# Mutating an antibody Fv against a TusA family sulfurtransferase

The surface this antibody covers is made of one face of a helix, the edge of a neighbouring β-sheet, and a loop rich in glycine and alanine that runs between them. It belongs to a TusA family sulfurtransferase from Methermicoccus shengliensis. All structures and effects on binding described here are a prediction model's best guesses, and none has been measured.

Target sequence: MEFDLELDLGGAACPVPTLKTKVALLQMGRGEVLRVRVTNPRSAETIPRELKEEGELVGWYAEEGSYYIYLRRR

Starting Fv: VH: EVQLVESGGVVVQPGGSLRLSCAASGFTLNTYLMSWVRQAPGKGLEWVSLIYFDGDDIYYADSVKGRFTISRDNSKNSLYLQMSSLRAEDTALYYCASELIVRDGRQFGYTTVWGKGTTVTVSS VL: DIQMTQSPSSLSASVGDRVTITCQASQVIYNFLNWYQQKPGKAPKLLIYDASKLQTGVPSRFSGSGSGTDFTFTISSLQPEDIATYYCQQTLGDSHTFGPGTKVDIK

Backbone model:
Amino acid sequence: MEFDLELDLGGAACPVPTLKTKVALLQMGRGEVLRVRVTNPRSAETIPRELKEEGELVGWYAEEGSYYIYLRRR
Amino acid sequence: EVQLVESGGVVVQPGGSLRLSCAASGFTLNTYLMSWVRQAPGKGLEWVSLIYFDGDDIYYADSVKGRFTISRDNSKNSLYLQMSSLRAEDTALYYCASELIVRDGRQFGYTTVWGKGTTVTVSS
Amino acid sequence: DIQMTQSPSSLSASVGDRVTITCQASQVIYNFLNWYQQKPGKAPKLLIYDASKLQTGVPSRFSGSGSGTDFTFTISSLQPEDIATYYCQQTLGDSHTFGPGTKVDIK
């Protein structure tokens, strides 16, 4: 899945992943896609839920202990 | 680009109060948090307080809890530290710092911006 | 607040030497650790964040490693401009405490 920007948050725990992802999304143009890597499965669920107003979840996958979340800037 | 300028540092008596200001040269959406860090003469760095970009998540060092209050005024692009019940051990150069999430090519990285500091002296 | 220690408190080395500084946290902080360089009369400069990630524009002779409670900062080949005091800082949770610093000098 294609993305314009990426953010690596491996190892980070609440509330850091959501806060950093929000700051990143706020700097992006409408329609740009951010790929976020997290290693905590709760963060993979929480980030798209809490940031629905800033970004739309357009895909995700898991690979070797990482979760890759794709958010399109609204 | 972003510059931070601290002000308000003076000589003050023990038990006194003082407000430090930190003016940002422009407000940016890449600010992740802002903080106060102090350094007593000839000593190391001591974290004092931080406030996340949302303004709701605020934390203090144990040494200043109940005596210091951090705040932001987004309309003035400023960070404040209200200090009360000042003690001799609060004597230091007080730095304002901003931590930023920044674009670096196709990824987001991290950087910091620091002011030059403002000197607070607590002395009889 | 989490207590941070550093070793050594000071060191002297020759240009070209490998320099190693260690930092230890009083509890597990995972990889939430930064390294700063501070020269006299100047504000600190971030070199390493999240234990091992090099900040943009920082020379590659600087590196960091470790996780949990034990962390290492390395200058692979000391240069004259690296004379400074180096601080670790933990960034887990509610406090962001610094280590006491390590002063690095050239022989």
């Amino acid at each position: 899945m294609e993305f314009d920007l990426e953010l690596d948050l491996g190892g980070a725990a609440c509330p850091v992943p959501t806060l950093k992802t929000k700051v990143a999304l706020l700097q992006m143009g409408r329609g740009e896609v951010l790929r976020v890597r997290v290693t905590n499965p709760r963060s993979a669920e929480t980030i798209p839920r809490e940031l629905k107003e800033e970004g739309e979840l357009v895909g995700w996958y898991a690979e070797e202990g990482s979760y890759y979340i794709y958010l399109r800037r609204r | 680009e972003v510059q931070l300028v601290e002000s308000g540092g003076v000589v003050v008596q023990p038990g006194g109060s003082l407000r430090l200001s930190c003016a940002a040269s422009g407000f940016t959406l890449n600010t992740y948090l802002m903080s106060w860090v102090r350094q007593a003469p000839g000593k190391g760095l001591e974290w004092v307080s931080l406030i996340y970009f949302d303004g709701d998540d605020i934390y203090y060092a144990d040494s200043v809890k109940g005596r210091f209050t951090i705040s932001r005024d987004n309309s003035k692009n400023s960070l404040y530290l209200q200090m009360s019940s000042l003690r001799a051990e609060d004597t230091a150069l007080y730095y304002c710092a901003s931590e930023l999430i920044v674009r670096d090519g196709r990824q987001f990285g991290y950087t910091t911006v620091w002011g030059k500091g403002t000197t607070v002296t607590v002395s009889s | 607040d989490i207590q941070m220690t550093q070793s050594p408190s000071s060191l002297s080395a020759s240009v070209g030497d490998r320099v190693t500084i260690t930092c230890q946290a009083s509890q597990v902080i995972y990889n939430f650790l930064n390294w700063y360089q501070q020269k006299p009369g100047k504000a600190p400069k971030l070199l390493i964040y999240d234990a091992s990630k090099l900040q943009t524009g920082v020379p590659s002779r600087f590196s960091g490693s470790g996780s949990g409670t034990d962390f290492t900062f390395t200058i692979s080949s000391l240069q004259p401009e690296d004379i400074a005091t180096y601080y670790c800082q933990q960034t887990l949770g509610d406090s962001h405490t610094f280590g006491p610093g390590t002063k690095v000098d050239i022989k």

Binder residues are marked VH or VL, and numbering runs sequentially along each chain instead of following an antibody scheme. At each step a script makes one mutation in the incumbent, the best design so far, and the variant is compared with it.

## Step 1: VH F108L

What happens when this phenylalanine in CDR-H3 becomes leucine?

Result: The variant is far less likely to bind, by the model. VH F108 lies between the target's sheet and helix, against L5, A24, Q27, M28 and L34, while its backbone hydrogen-bonds to that of E6. Leucine keeps the backbone bond and reaches L5 and A24, but none of the others.

The pose also shifts. VH N30 leaves target Q27, VH Y32 leaves L19 and K20, and VL F32 picks up L9 and K20. Leucine is hydrophobic too, so the likely shortfall is in size and shape. The starting design remains the incumbent.

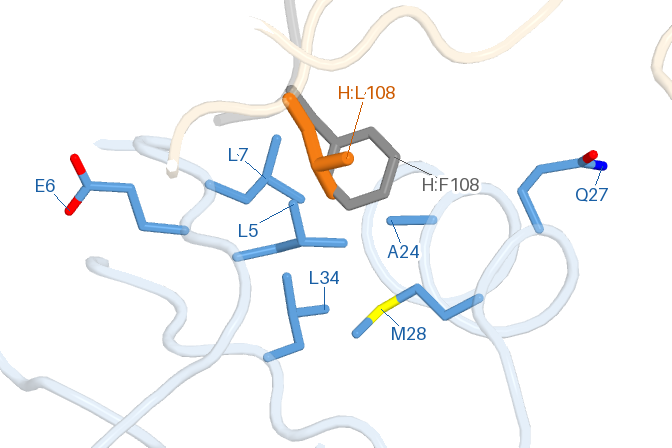
VH F108L among target L5, A24, Q27, M28 and L34, with the old side chain in gray, the new one in orange and target residues in blue. In every panel, a dashed line is a polar contact in that particular model; a bond that most other predictions lack is treated as absent in the text.

## Step 2: VH I101T

How does the design respond to threonine at this CDR-H3 position?

Result: By the model, binding becomes less likely. VH I101 rests against K20 and V23 on the target helix, and its backbone forms a hydrogen bond to Q27. Threonine preserves that bond but loses the side-chain packing. Both residues branch at the β-carbon, but threonine is shorter and carries a hydroxyl, which probably makes it a poorer partner for valine and the hydrocarbon stem of lysine. The mutation is dropped.

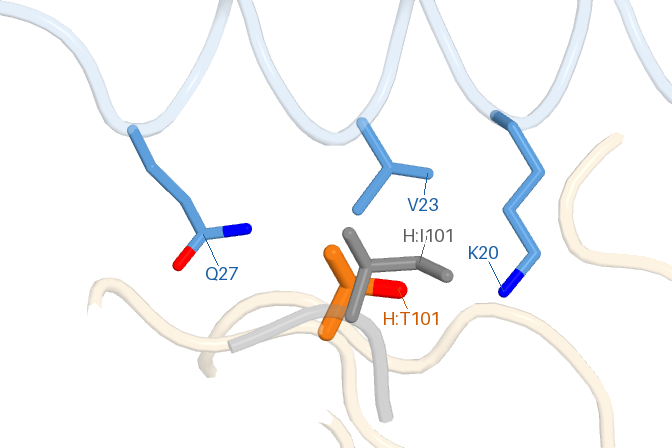
VH I101T beside target K20, V23 and Q27.

## Step 3: VH Y32K

What follows from replacing this CDR-H1 tyrosine with lysine?

Result: The predicted likelihood of binding falls sharply. VH Y32 lies against target L19 and K20. With lysine there, the model cannot place the antibody with confidence, so no new contacts can be read. Losing the ring's broad surface is a plausible cause, and a positive charge near target K20 may add to the cost. The incumbent stands.

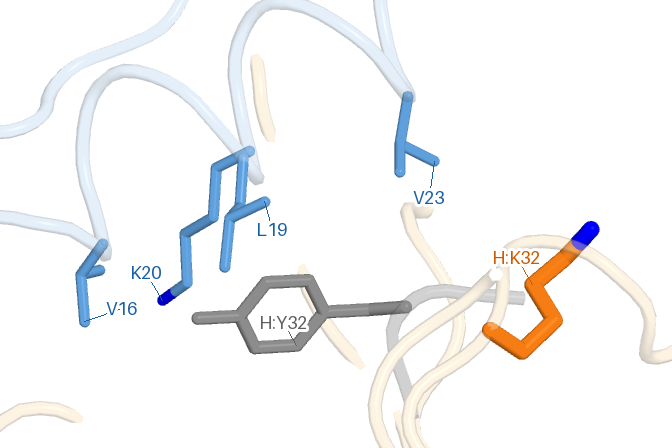
VH Y32K near target V16, L19, K20 and V23, with the variant laid onto the earlier design's pose.

## Step 4: VH Y110Q

How does glutamine compare with tyrosine at this position in CDR-H3?

Result: The model finds the variant more likely to bind. VH Y110 makes no consistent contact with the target, whereas glutamine forms a hydrogen bond to K20. An amide oxygen is a natural acceptor for lysine's ammonium group. The gain may come from that bond, from removing a bulky ring, or from both, and it comes even though VH R103 loses its salt bridge to target E32. VH Y110Q is carried forward in the new incumbent.

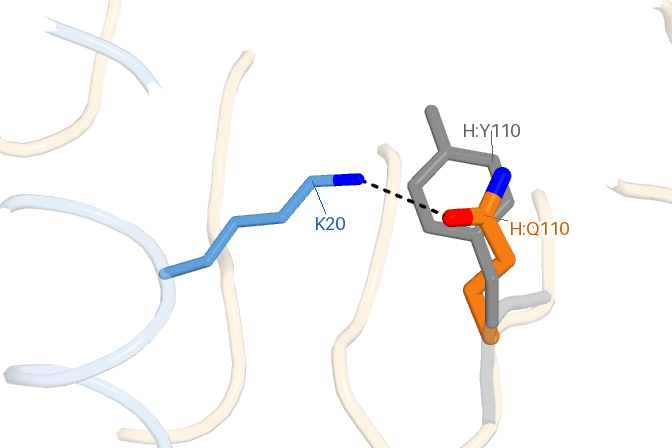
VH Y110Q next to target K20.

## Step 5: VH F108L

What does leucine at this CDR-H3 position do now that VH Q110 is present?

Result: Once again the design is much less likely to bind, by the model. In this incumbent the phenylalanine also touches target L7. Leucine holds L5, L7 and A24 but gives up Q27, M28 and L34, and this time the backbone bond to E6 as well.

Elsewhere, VH Y32 loses target L19, and both VH I101 and VH Q110 lose K20. New contacts do not compensate: VH I101 meets target Q27, VL Y30 meets G11, and VH R103 regains its salt bridge to target E32. A similar loss in two backgrounds suggests that the ring helps seat the wider interface. VH F108 stays.

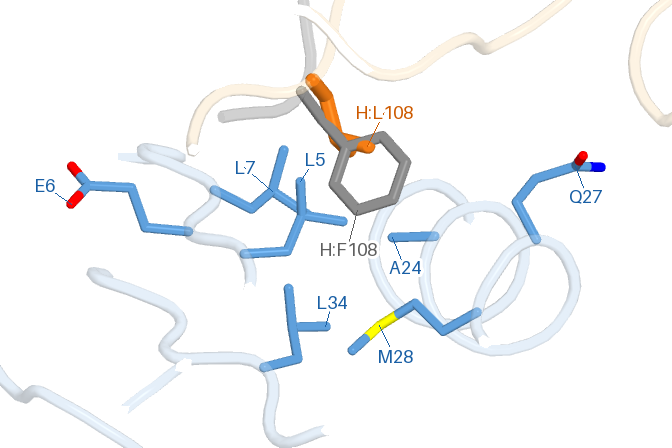
VH F108L in the design carrying VH Q110, among target L5, L7, A24, Q27, M28 and L34.

## Step 6: VL F32E

What is the effect of exchanging this CDR-L1 phenylalanine for glutamate?

Result: Binding is more likely, by the model. VL F32 sits against A12 in the target loop. The glutamate instead lies against V16 on the helix, and VL Y30 gains a contact with target A13. An acidic side chain could suit the neighbourhood of target K20, but no salt bridge from the glutamate appears, so the contacts explain the gain only in part. The incumbent now carries VH Y110Q and VL F32E.

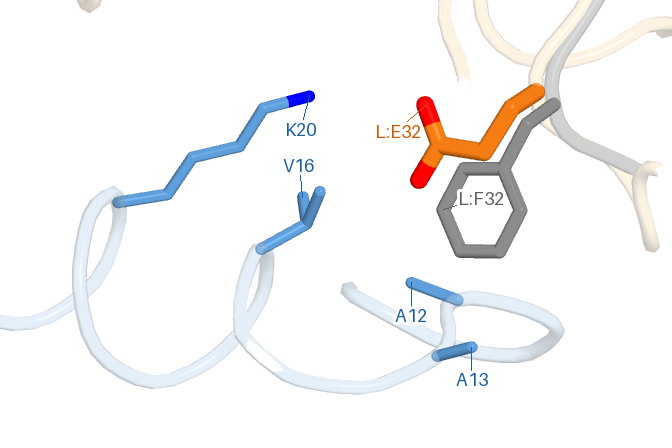
VL F32E near target A12, A13, V16 and K20, with the old binder laid onto the new pose.

## Step 7: VH I101A

How does the design fare with alanine at this CDR-H3 position?

Result: The modelled chance of binding drops steeply. Isoleucine's packing against target K20 and V23 shrinks to a graze of V23, and the backbone hydrogen bond to Q27 disappears. VH Y32 gains a contact with V23, to little avail. Together with the threonine variant, this suggests that the position needs enough nonpolar bulk to reach the helix. The incumbent keeps its isoleucine.

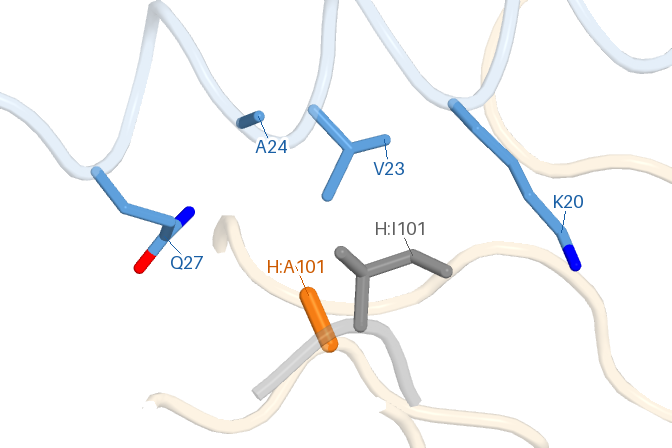
VH I101A facing target K20, V23, A24 and Q27.

## Step 8: VH Y32S

What does serine do in place of this CDR-H1 tyrosine?

Result: This variant is less likely to bind, according to the model. Tyrosine covers target L19 and K20, while serine finds no lasting contact, and nearby VH N30 loses its hold on target Q27. Serine is uncharged, so repulsion cannot account for every loss at this position. The missing ring is the simpler explanation. The mutation is not kept.

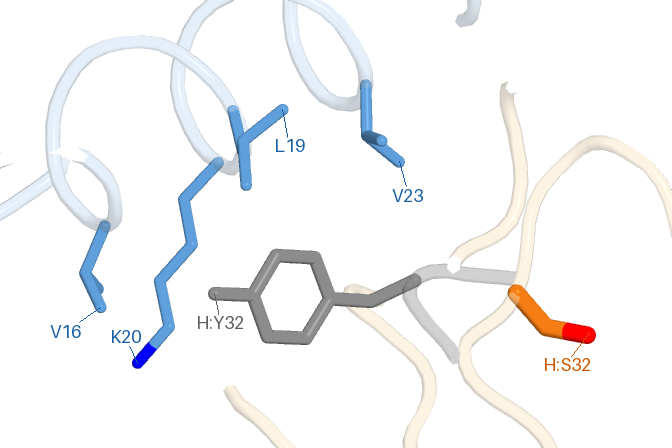
VH Y32S near target V16, L19, K20 and V23.

## Step 9: VH Q110R

What happens when the glutamine introduced in CDR-H3 becomes arginine?

Result: The model rates binding as less likely. Glutamine's hydrogen bond to target K20 gives way to a positive charge close to that lysine. Arginine's guanidinium group cannot accept a hydrogen bond from lysine, and the like charges probably repel. VH Q110 remains in the incumbent.

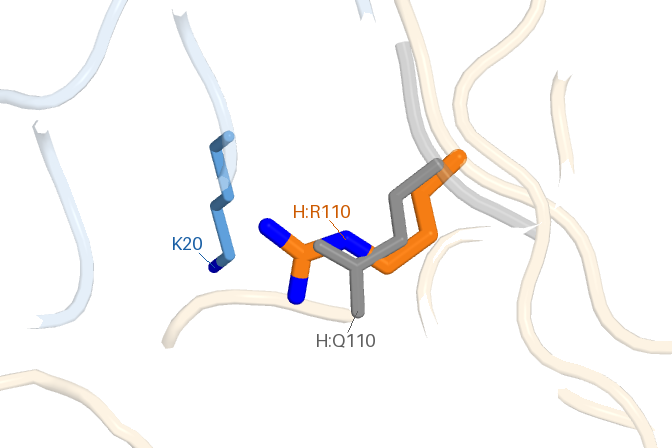
VH Q110R next to target K20.

## Step 10: VL Y30H

How does histidine compare with this tyrosine in CDR-L1?

Result: The variant is about as likely to bind as the incumbent, by the model. Either ring rests against A13 in the target loop. Alanine offers only a small surface, which the smaller ring seems to cover just as well. With nothing gained, the tyrosine stays.

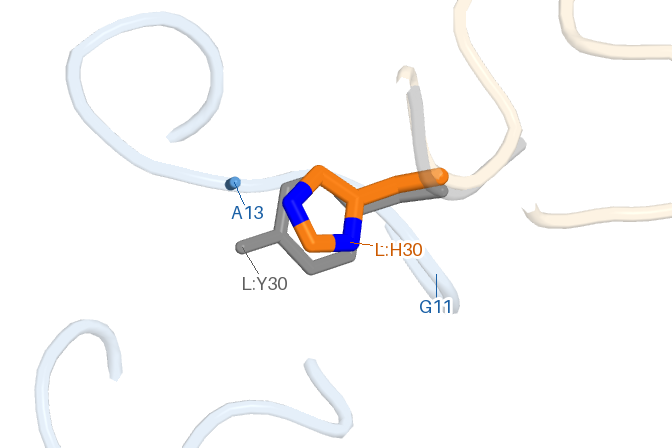
VL Y30H beside target G11 and A13.

## Step 11: VH Y52F

What comes of removing the hydroxyl from this CDR-H2 tyrosine?

Result: The predicted likelihood of binding hardly moves. Phenylalanine lies against target L19 just as tyrosine does. A leucine side chain offers nothing to hydrogen-bond with, so the ring presumably supplies the contact and the hydroxyl adds little. The incumbent is unchanged.

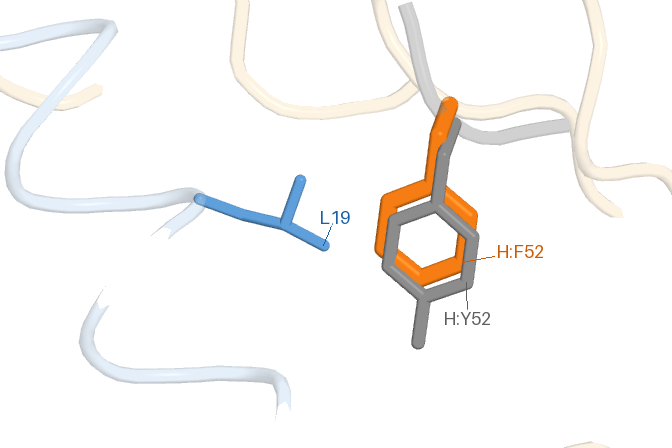
VH Y52F against target L19.

## Step 12: VL Y30V

What happens if valine takes this CDR-L1 position?

Result: By the model, binding is neither more nor less likely. Valine touches target G11, whereas tyrosine touches A13. Meanwhile VL N31 loses its packing on G11 and VL E32 gains contact with A12. The light chain seems able to trade one small contact for another along this loop, with no need for a ring here. The mutation is not carried forward.

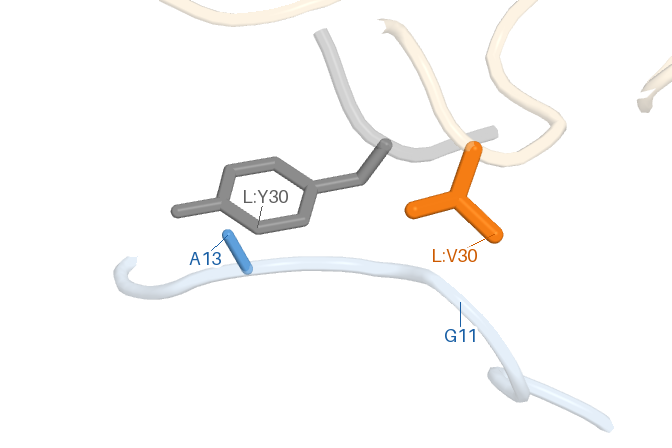
VL Y30V beside target G11 and A13.

## Step 13: VL D50V

What is the effect of turning this CDR-L2 aspartate into valine?

Result: The model sees about the same chance of binding. VL D50 forms a salt bridge with target K20, and valine only brushes that lysine. A salt bridge can be worth little overall, since both charges must shed water to form it. That may apply here, though the contacts alone do not say why the loss is tolerated. The incumbent retains VL D50.

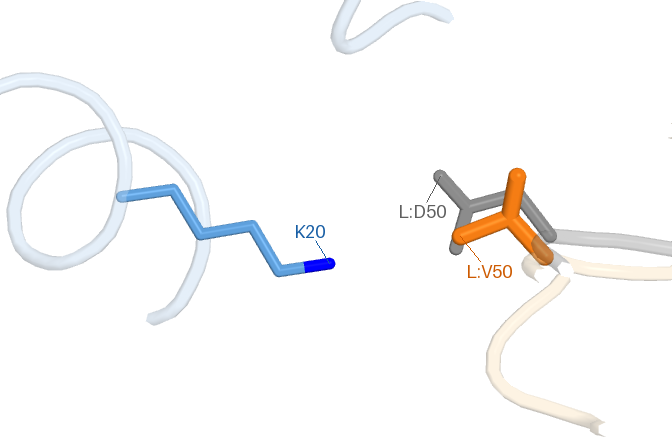
VL D50V next to target K20.

## Step 14: VH Q110S

How does serine compare with glutamine at this CDR-H3 position?

Result: Binding is just about as likely as before, by the model. Serine makes no regular contact with the target, so the hydrogen bond to K20 is lost, but VH E99 now forms a salt bridge with that lysine. One partner may be standing in for another. Glutamine's bond is thus dispensable in this design, and some of the gain in step 4 may come from removing tyrosine. The incumbent holds its place.

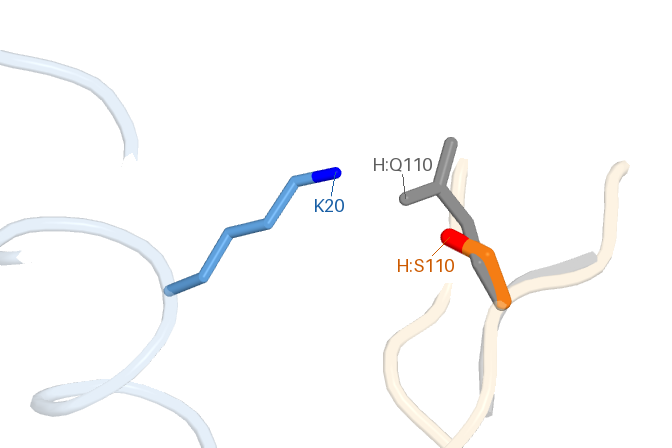
VH Q110S near target K20.

## Step 15: VH Y32N

What does asparagine do at this CDR-H1 position?

Result: The design becomes far less likely to bind, by the model. Like serine, asparagine fails to replace tyrosine's contacts with target L19 and K20, and VH N30 again loses target Q27. Every replacement tried here is polar and lacks a ring, which points to aromatic packing as the missing ingredient. The contacts do not explain why asparagine costs more than serine. VH Y32 stays.

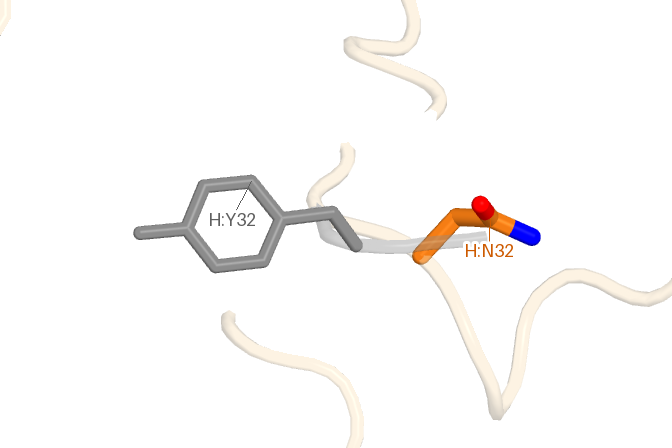
VH Y32N, with the old binder laid onto the new pose and no target residue close enough to be drawn.

## Step 16: VH R106G

What happens when this CDR-H3 arginine is cut back to glycine?

Result: The modelled likelihood of binding is essentially unchanged. VH R106 forms a hydrogen bond to the backbone of target F3, and its own backbone pairs with that of E6. Glycine loses the first bond and keeps the second, which needs no side chain. The arginine side chain therefore appears to add little. The mutation is set aside.

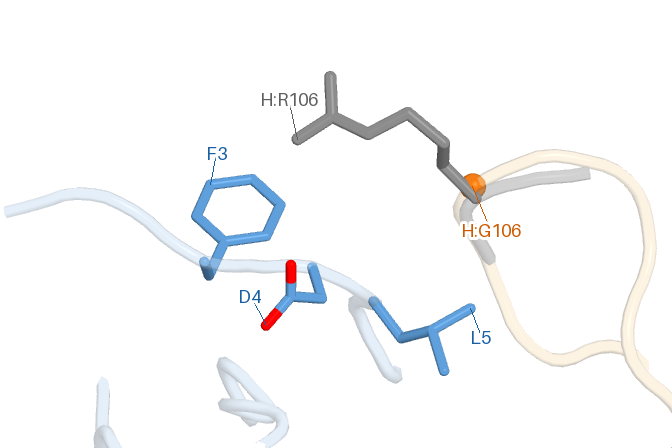
VH R106G beside target F3, D4 and L5.

## The resulting design

The best design overall is the incumbent from step 6, carrying VH Y110Q and VL F32E. By the model, it is far more likely to bind than the starting Fv, and its interface is predicted with confidence.

Final Fv: VH: EVQLVESGGVVVQPGGSLRLSCAASGFTLNTYLMSWVRQAPGKGLEWVSLIYFDGDDIYYADSVKGRFTISRDNSKNSLYLQMSSLRAEDTALYYCASELIVRDGRQFGQTTVWGKGTTVTVSS VL: DIQMTQSPSSLSASVGDRVTITCQASQVIYNELNWYQQKPGKAPKLLIYDASKLQTGVPSRFSGSGSGTDFTFTISSLQPEDIATYYCQQTLGDSHTFGPGTKVDIK

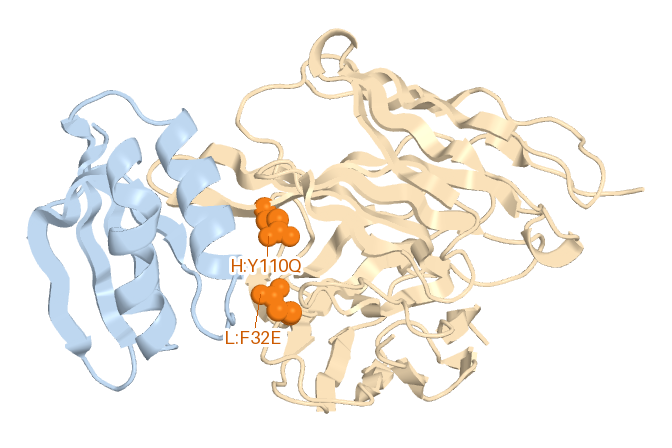
The whole final complex, with the target in pale blue, the binder in pale orange and the side chains that differ from the start as orange spheres.

## What this target wants from a binder

The predictions favor an interface carried by VH F108, VH I101 and VH Y32. VH 108 calls for a large ring spanning target L5, L7, A24, Q27, M28 and L34, with backbone pairing to E6 alongside. VH 101 calls for a bulky aliphatic side chain against K20 and V23, and VH 32 for an aromatic one over L19 and K20.

Around target K20, the model prefers glutamine or serine at VH 110 and accepts the loss of the salt bridge from VL D50. At VL 32, near target V16, it prefers glutamate to phenylalanine. There is latitude at VL 30, in the hydroxyl of VH Y52 and in the side chain of VH R106.

The changes the predictions disfavor are leucine at VH 108, smaller or more polar residues at VH 101, polar side chains without a ring at VH 32, and a positive charge at VH 110 facing target K20.